The surface this binder covers belongs to a bacterial aspartyl protease, a member of a family that uses aspartate side chains to cut proteins. It is a greasy patch with a polar, charged rim, built from one helix, several strands and the loops between them.

Target sequence: MGLFQKKVKVSNSKNPDRFFEGEFWVDTGALYSFIPENELQKIVVMPTSKRNLILADGRQDTRLLGFCDFQIEGLEGGIPCPVIFVPKDSLLLLGATALENFGVEVDPIRKILKPILAVIGGFLASHCEAGKMGQEQCE

Starting binder sequence: ESERESLLRILKYIIVMLEPIRDSDGFDVEEVREPLRFYAEVYVEIMRDARHLLSDEEFRREVRRLYRLVREVARKYGLEDLLEEMERAQ

Computed backbone of the complex, before any changes:
């Protein structure tokens, strides 16, 4: 179970009128976000690949993967994120790839998502004159 | 969960998604192309790597149903080029 929840609006990238909102547990131990297949079916998100996952009990299982647009409470913008199709009544999990797409990390003490500050020195091996971007930090 | 059960669950879900695509006019070709390519690839992978499961009646039935639906949807949307590998894999 994650440390706290965030409200997320999940929509079909091709038809934004197909959406749902849910309370997602923020779970940095999960690589991908998890959404029950019945919710994904309601908004007609079609799987386009599959992943072999290691379940919490150590068993491996193959699950379908697709992409949805996420809008996370308190953060700007809708960003496409990978989601794993999980059984009906499973928890909604907000996984590491979604946090990375939004450029945020977890503050477990305050129970919030906060921006990851980009280190300008990370451009030392390459250049970034074209990479100046406006965001709370560059990237 | 066994290989059979995992693949059967995947097959049944893909079939549930394909049926409204076949039966409805609410999709355009750009929505269908990549999912359909993936579903054809699932068939090819089963025929390449999991043929031994075809001895199971339920599994064989769902694989045949997947084949028919992928073909029908490809024809509906003019995506018959996606069928080439699937037809060779039979």
């Amino acid at each position: 179970m994650g440390l706290f929840q965030k409200k997320v609006k999940v929509s079909n990238s091709k038809n934004p009128d197909r959406f749902f909102e849910g309370e997602f547990w923020v779970d940095t131990g999960a690589l991908y976000s998890f959404i029950p297949e019945n919710e994904l079916q309601k908004i007609v998100v079609m799987p386009t690949s599959k992943r072999n996952l290691i379940l919490a009990d150590g068993r491996q299982d193959t699950r379908l993967l697709g992409f949805c647009d996420f809008q996370i409470e308190g953060l700007e913008g809708g960003i496409p994120c990978p989601v794993i199709f999980v059984p009906k009544d499973s928890l909604l999990l907000l996984g590491a790839t979604a946090l990375e797409n939004f450029g945020v990390e977890v503050d477990p003490i305050r129970k919030i998502l906060k921006p990851i500050l980009a280190v300008i020195g990370g451009f030392l091996a390459s250049h970034c004159e074209a990479g100046k971007m406006g965001q709370e930090q560059c990237e | 969960e066994s290989e059979r059960e995992s693949l059967l669950r995947i097959l049944k879900y893909i079939i549930v998604m394909l049926e409204p695509i076949r039966d409805s006019d609410g999709f355009d070709v750009e929505e269908v192309r990549e999912p359909l390519r993936f579903y054809a690839e699932v068939y090819v992978e089963i025929m390449r790597d999991a043929r031994h499961l075809l001895s199971d009646e339920e599994f064989r039935r769902e694989v045949r149903r997947l084949y028919r639906l992928v073909r029908e949807v490809a024809r509906k949307y003019g995506l018959e080029d996606l069928l080439e590998e699937m037809e060779r894999a039979q």

At the centre of the patch lie the target's V44, M46, P47, L64 and F85, with L40 close by. Around them sit target charges of both signs: K14, R18 and K50 are positive, E37 and D61 negative. The binder is a 90-residue minibinder that meets this surface with its first two helices and the loop joining them. In the starting design, binder residues Y13, M17, I21 and F38 cover the greasy centre, while R9, E31 and E45 pair with charges at the rim.

Every structure and every binding outcome here is a computer estimate drawn from predicted interfaces; nothing has been measured in the laboratory. Each mutant is compared with the running best, and its edits are carried forward only if the prediction improves.

## R9H

This edit swaps a long, positive side chain on binder helix 1 for a smaller aromatic one. Predicted affinity rises, and H9 joins the running best. R9 forms a salt bridge with target D61 and an H-bond to the backbone of T62, but it also sits near R63, a like charge. H9 gives up all of that and H-bonds to E37 instead. Relief from the R63 repulsion may contribute.

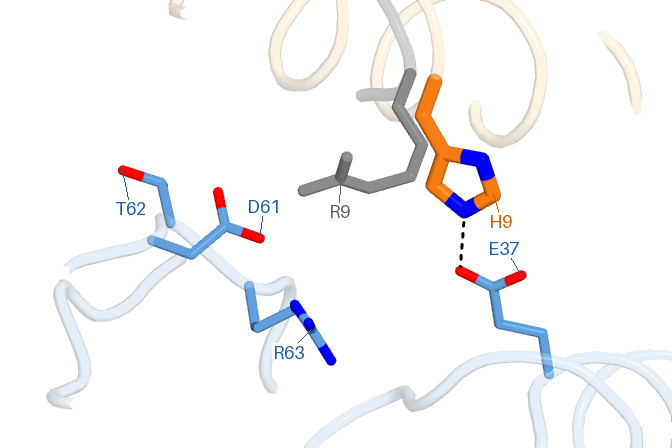
R9H on the binder, with the old side chain in gray, the new one in orange and target residues E37, D61, T62 and R63 in blue. Here and below, any dashes link polar atoms that lie close in one sampled model; the description keeps to bonds found in a majority of the models.

## P20V

Near the end of binder helix 1, a proline becomes a valine. The edit is predicted to stabilize the complex and is carried forward. P20 has no steady partner on the target, and V20 gains only a slight touch on V44. Other contacts shift: the Y13 side chain now H-bonds to the backbone of Q41 and V45 rather than E37, V16 meets Q41, and E31 loses its salt bridge with R18. These mixed changes don't clearly explain the gain.

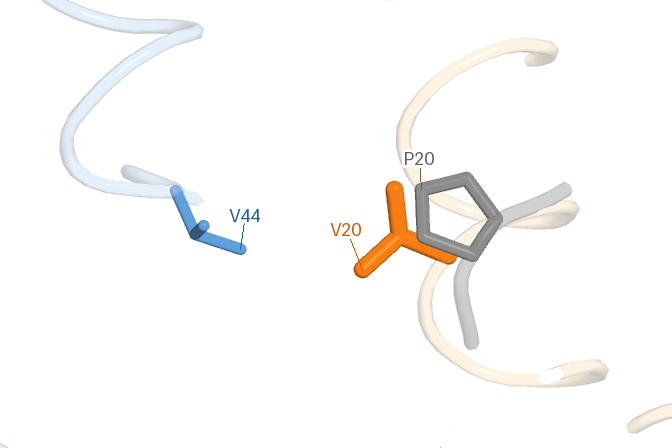
P20V on binder helix 1, with target residue V44.

## G26E, E31D, V42F

One edit falls in the loop between the helices and two on helix 2. Together they leave predicted affinity about where it was, so the running best stands. E26 forms a salt bridge with target R18, D31 forms one with K14, and F42 lies against K50, whereas F27 loses its contact with V44. The new contacts look favorable, yet the prediction shows no net benefit, and the contacts don't say why.

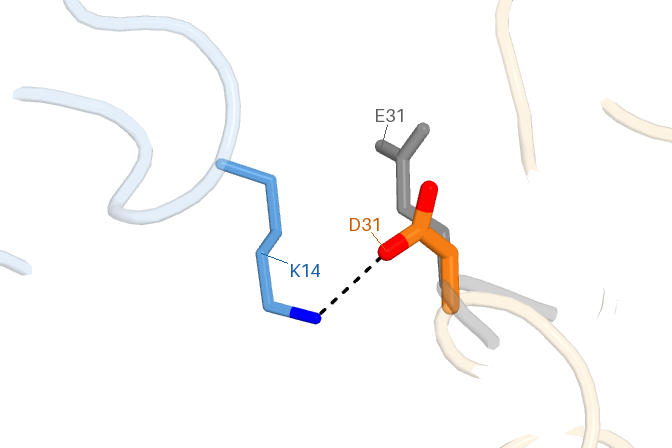
E31D on binder helix 2, with target residue K14.

## S6Q, I10M, F27Y

Two helix 1 residues and one loop residue change here, each to a side chain of broadly similar character. Predicted binding is essentially unchanged, and none of the edits is kept. Q6 trades an H-bond with target D61 for one to the backbone of T62. M10 still covers L64 but leaves T62, and Y27 keeps M46 while losing R18 and V44. The likely reason is that polar stays polar and greasy stays largely greasy.

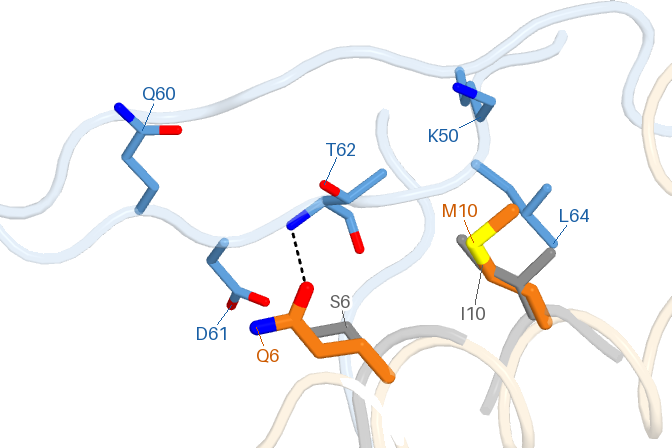
S6Q and I10M on binder helix 1, with target residues K50, Q60, D61, T62 and L64.

## E31Q, Y39R, E45A

All three edits are on binder helix 2, and two of them remove a negative charge. The mutant is predicted to destabilize the complex severely, and the running best is unchanged. Before the edits, E31 lies against target K14, Y39 touches P47 and H-bonds to its backbone, and E45 forms a salt bridge with K50. Afterwards the model can't place the binder reliably, so no new contacts can be read. Losing acids that face lysines is a plausible cause, but the three edits can't be separated.

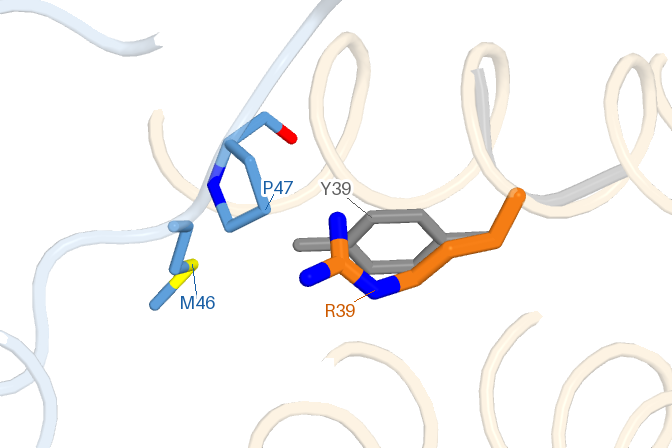
Y39R laid onto the earlier design's pose, with target residues M46 and P47.

## E31V, E34Y, E45Q

Three acids on binder helix 2 are replaced by uncharged residues. Predicted affinity falls steeply, and the edits are dropped. V31 still touches target K14 and Y34 makes fuller contact with T48, but Q45 has only an H-bond to K50 where E45 had a salt bridge. M17 also loses Q41. The lost negative charge near the target's lysines may matter more than the added bulk, though no single edit can be blamed.

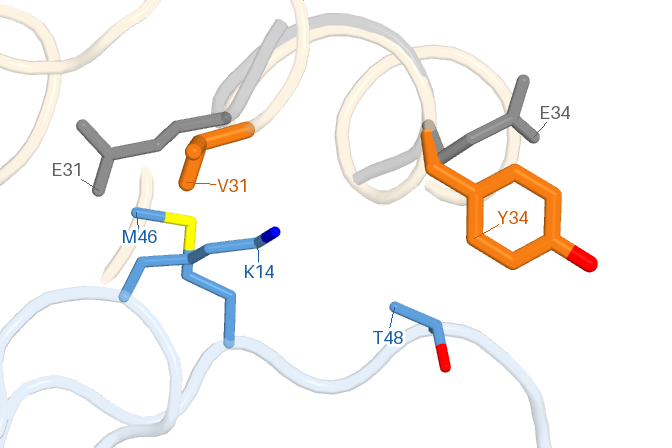
E31V and E34Y on binder helix 2, with target residues K14, M46 and T48.

## H9I, E31Q, F38T

This mutant makes position 9 greasy, neutralizes position 31 and shrinks the aromatic at position 38. It is predicted to diminish binding drastically, so the running best stays. H9 had H-bonded to target E37, E31 had touched K14, and F38 had covered P47, T48, S49, K50 and L64. The new complex has no trustworthy placement. The loss of F38's large greasy surface is one likely contributor among three.

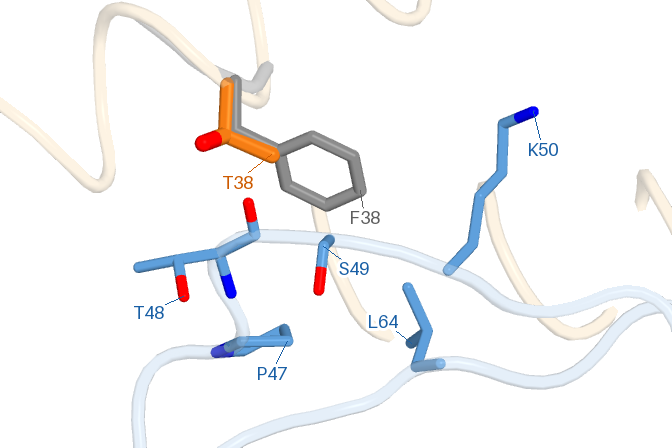
F38T laid onto the earlier design's pose, with target residues P47, T48, S49, K50 and L64.

## H9S, G26E, E31D

Position 9 becomes a small polar residue, and the loop and helix 2 edits G26E and E31D return without V42F. The mutant is predicted to boost binding, and all three edits enter the running best. S9 keeps the H-bond to target E37 with a smaller side chain. E26 pairs with R18 and D31 with K14, while F27 again loses V44. The opposite charges suit this rim, but since the same pair brought no gain alongside V42F, the credit can't be assigned.

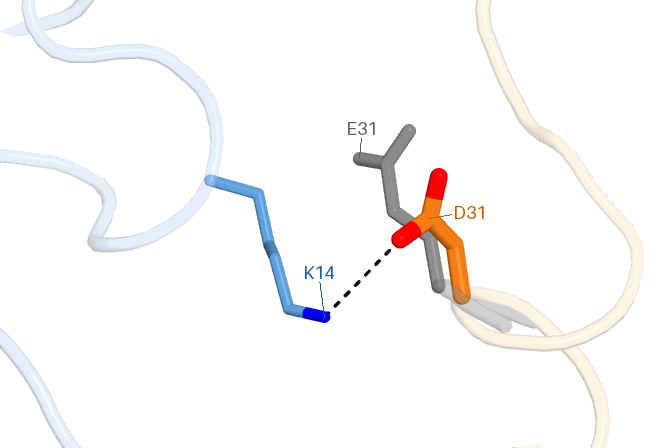
E31D on binder helix 2, with target residue K14.

## E26Q, F27L, E45A

Two neighboring loop residues and one on helix 2 change, removing two acids and an aromatic ring. Predicted affinity drops sharply, and nothing is kept. E26 loses its salt bridge with target R18, E45 loses its own with K50, and neither replacement finds a steady partner. L27 only grazes M46, which F27 had covered. Two lost charge pairs probably weigh heavily, but the edits came together.

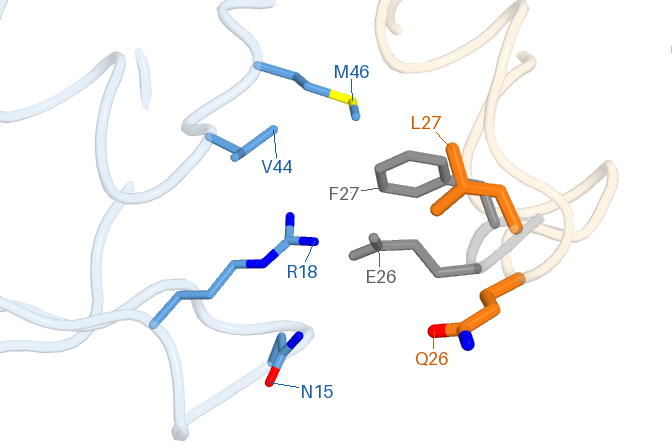
E26Q and F27L in the binder loop, with target residues N15, R18, V44 and M46.

## V16L

On helix 1, one greasy side chain gives way to a slightly larger one. The predicted affinity holds steady, and V16 remains in the running best. Both V16 and L16 lie against target Q41. With character and partner both preserved, a neutral result is unsurprising.

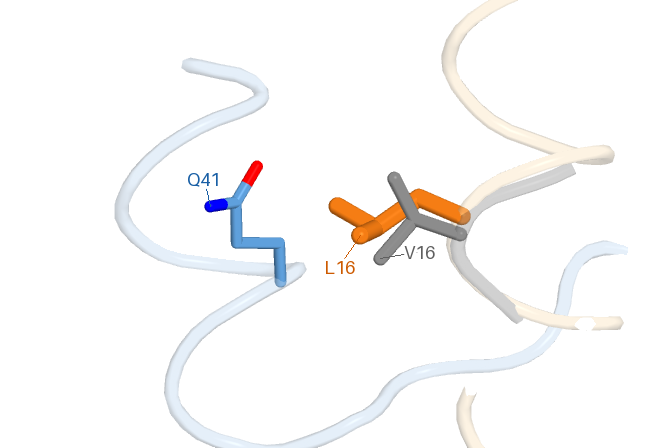
V16L on binder helix 1, with target residue Q41.

## Y13N, E34H, F38T

Two aromatics are cut down to small polar residues, and an acid on helix 2 becomes a histidine. The complex is predicted to be far less stable, and the running best stands. Y13 had touched target E37, L40, Q41, P47, L64 and F85; N13 keeps only L64 and F85, plus an H-bond to E37. T38 retains T48 and S49 but leaves P47, K50 and L64. H34 gains contact with T48, apparently too little to make up for the lost aromatic surface.

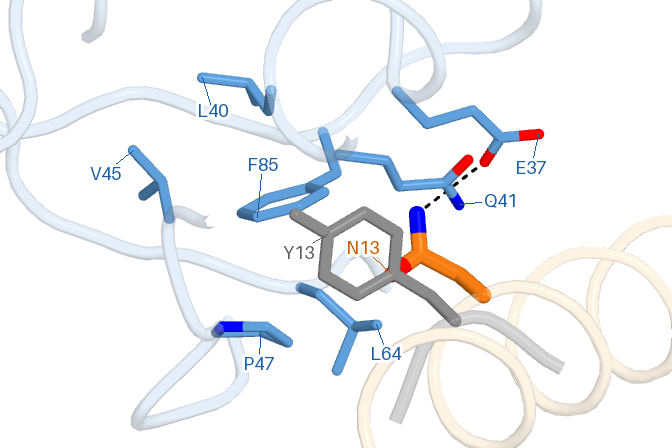
Y13N on binder helix 1, with target residues E37, L40, Q41, V45, P47, L64 and F85.

## S9E, P35F, Y39W

Here position 9 gains a negative charge, while two helix 2 positions take on larger aromatics. Predicted binding weakens, and the edits are set aside. E9 sits near target E37, a like charge, where S9 had H-bonded. F35 touches M46 and P47, but W39 loses P47 altogether, including the H-bond to its backbone. New contacts from E26 to N15 and from F27 to V44 don't rescue the mutant. Repulsion at E37 is a reasonable suspect, not an isolated one.

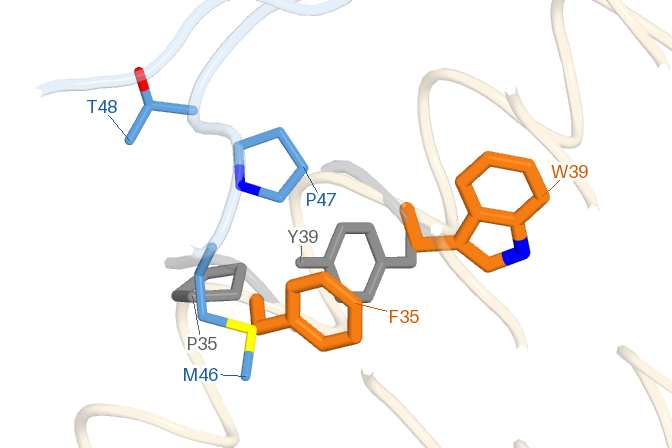
P35F and Y39W on binder helix 2, with target residues M46, P47 and T48.

## R48E, H52Y, R75E

These edits lie on helices 2 and 3, at positions with no steady target contact. The mutant is predicted to bind about as well as the running best, which is kept. E48, Y52 and E75 also find no steady partner. Even two charge reversals seem to matter little this far from the interface.

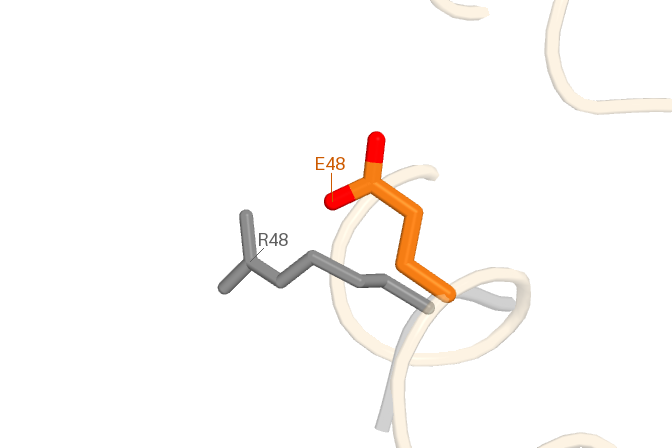
R48E on binder helix 2, where no target residue is close enough to be drawn.

## S6Q

This edit, seen earlier in company, now stands alone on helix 1. Predicted affinity barely moves, and S6 stays. Q6 keeps the H-bond to target D61, touches it more fully and adds an H-bond to the backbone of T62. Meanwhile binder E1 forms a salt bridge with R63 but also comes near D61, a like charge. That repulsion may offset the gains.

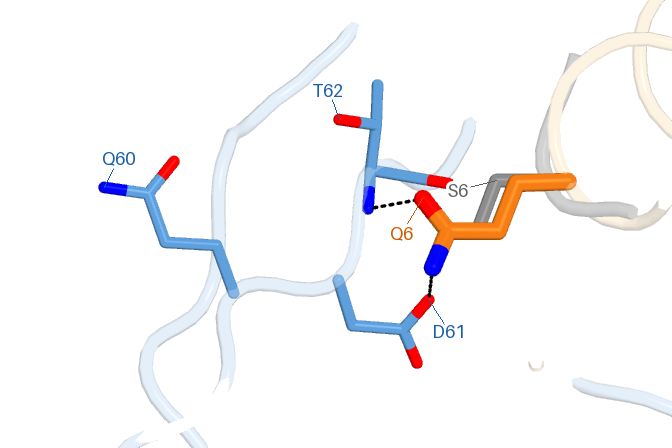
S6Q on binder helix 1, with target residues Q60, D61 and T62.

## F38V

A single edit on helix 2 replaces an aromatic with a smaller greasy residue. It is predicted to destabilize the complex strongly, leaving the running best as it was. F38 spans target P47, T48, S49, K50 and L64; V38 reaches only T48. Y13 also loses its H-bond to the backbone of Q41. Because V38 is still greasy, size appears to be what is missing.

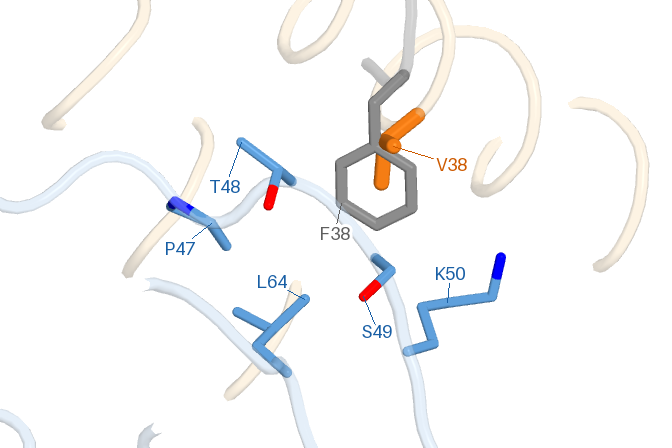
F38V on binder helix 2, with target residues P47, T48, S49, K50 and L64.

## Y13W, F38L, Y39F

Three aromatic positions change at once, and all three stay greasy. Predicted affinity falls a long way, and none of the edits is carried forward. W13 still covers target E37, P47, L64 and F85, but loses L40, Q41 and the H-bonds to the backbone of L40, Q41 and V45, gaining one to E37. L38 drops L64, and F39 keeps P47 without the H-bond. Keeping the surface greasy is evidently not enough here, though the edits can't be ranked.

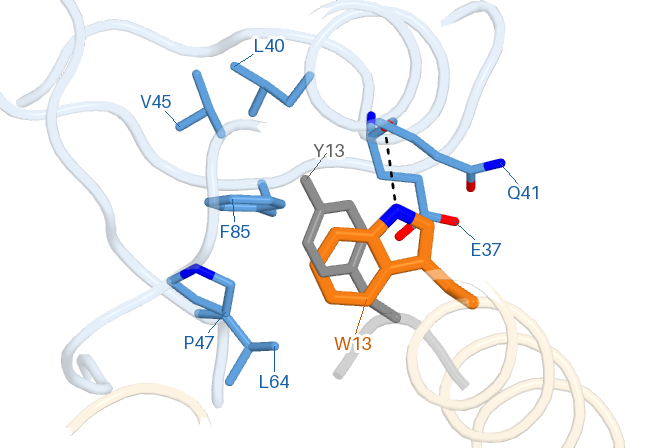
Y13W on binder helix 1, with target residues E37, L40, Q41, V45, P47, L64 and F85.

## M17S

The edit turns a long greasy side chain on helix 1 into a short polar one. The mutant is predicted to weaken binding, and M17 is retained. M17 covers target Q41, V44 and M46, while S17 only brushes M46. Y13 loses H-bonds to the backbone of L40 and Q41, and I14 leaves L64. A small polar residue is a poor match for this greasy ground.

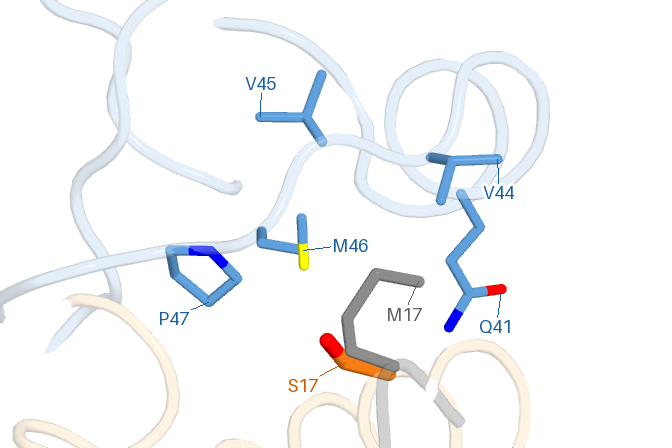
M17S on binder helix 1, with target residues Q41, V44, V45, M46 and P47.

## The best design and its lessons

The overall best is the H9S, G26E, E31D mutant, which also carries P20V. Its predicted affinity is far above the starting design's.

Final binder sequence: ESERESLLSILKYIIVMLEVIRDSDEFDVEDVREPLRFYAEVYVEIMRDARHLLSDEEFRREVRRLYRLVREVARKYGLEDLLEEMERAQ

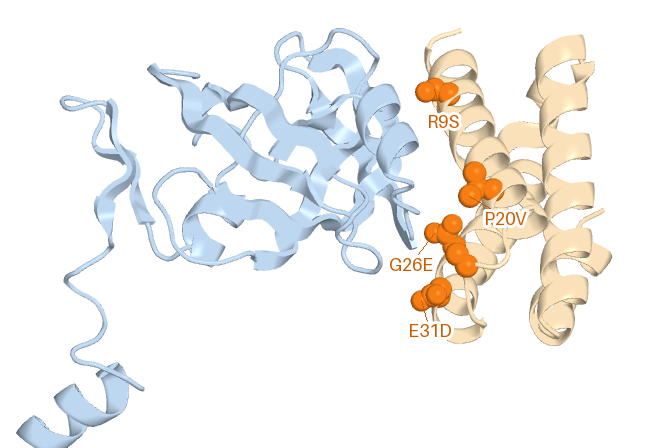
The whole final complex, with the target in pale blue, the binder in pale orange and the side chains that differ from the start as orange spheres.

The predictions favor a binder that fills the target's greasy centre with large side chains. F38 has the clearest support: valine alone costs a great deal there, and mutants carrying threonine or leucine also fall far. M17 should stay long and greasy. Y13 and Y39 are best left as tyrosines, since every mutant that changes them does worse, though always with other edits.

At the rim, acids suit the target's basic residues: position 26 facing R18, position 31 facing K14 and position 45 facing K50. Mutants that neutralize 31 or 45 all fall far, but never through one edit alone. Near E37, position 9 favors a small polar residue; a negative charge or a greasy side chain there is best avoided, again with shared blame. Positions 6 and 16 tolerate similar side chains, and edits far from the interface offer little.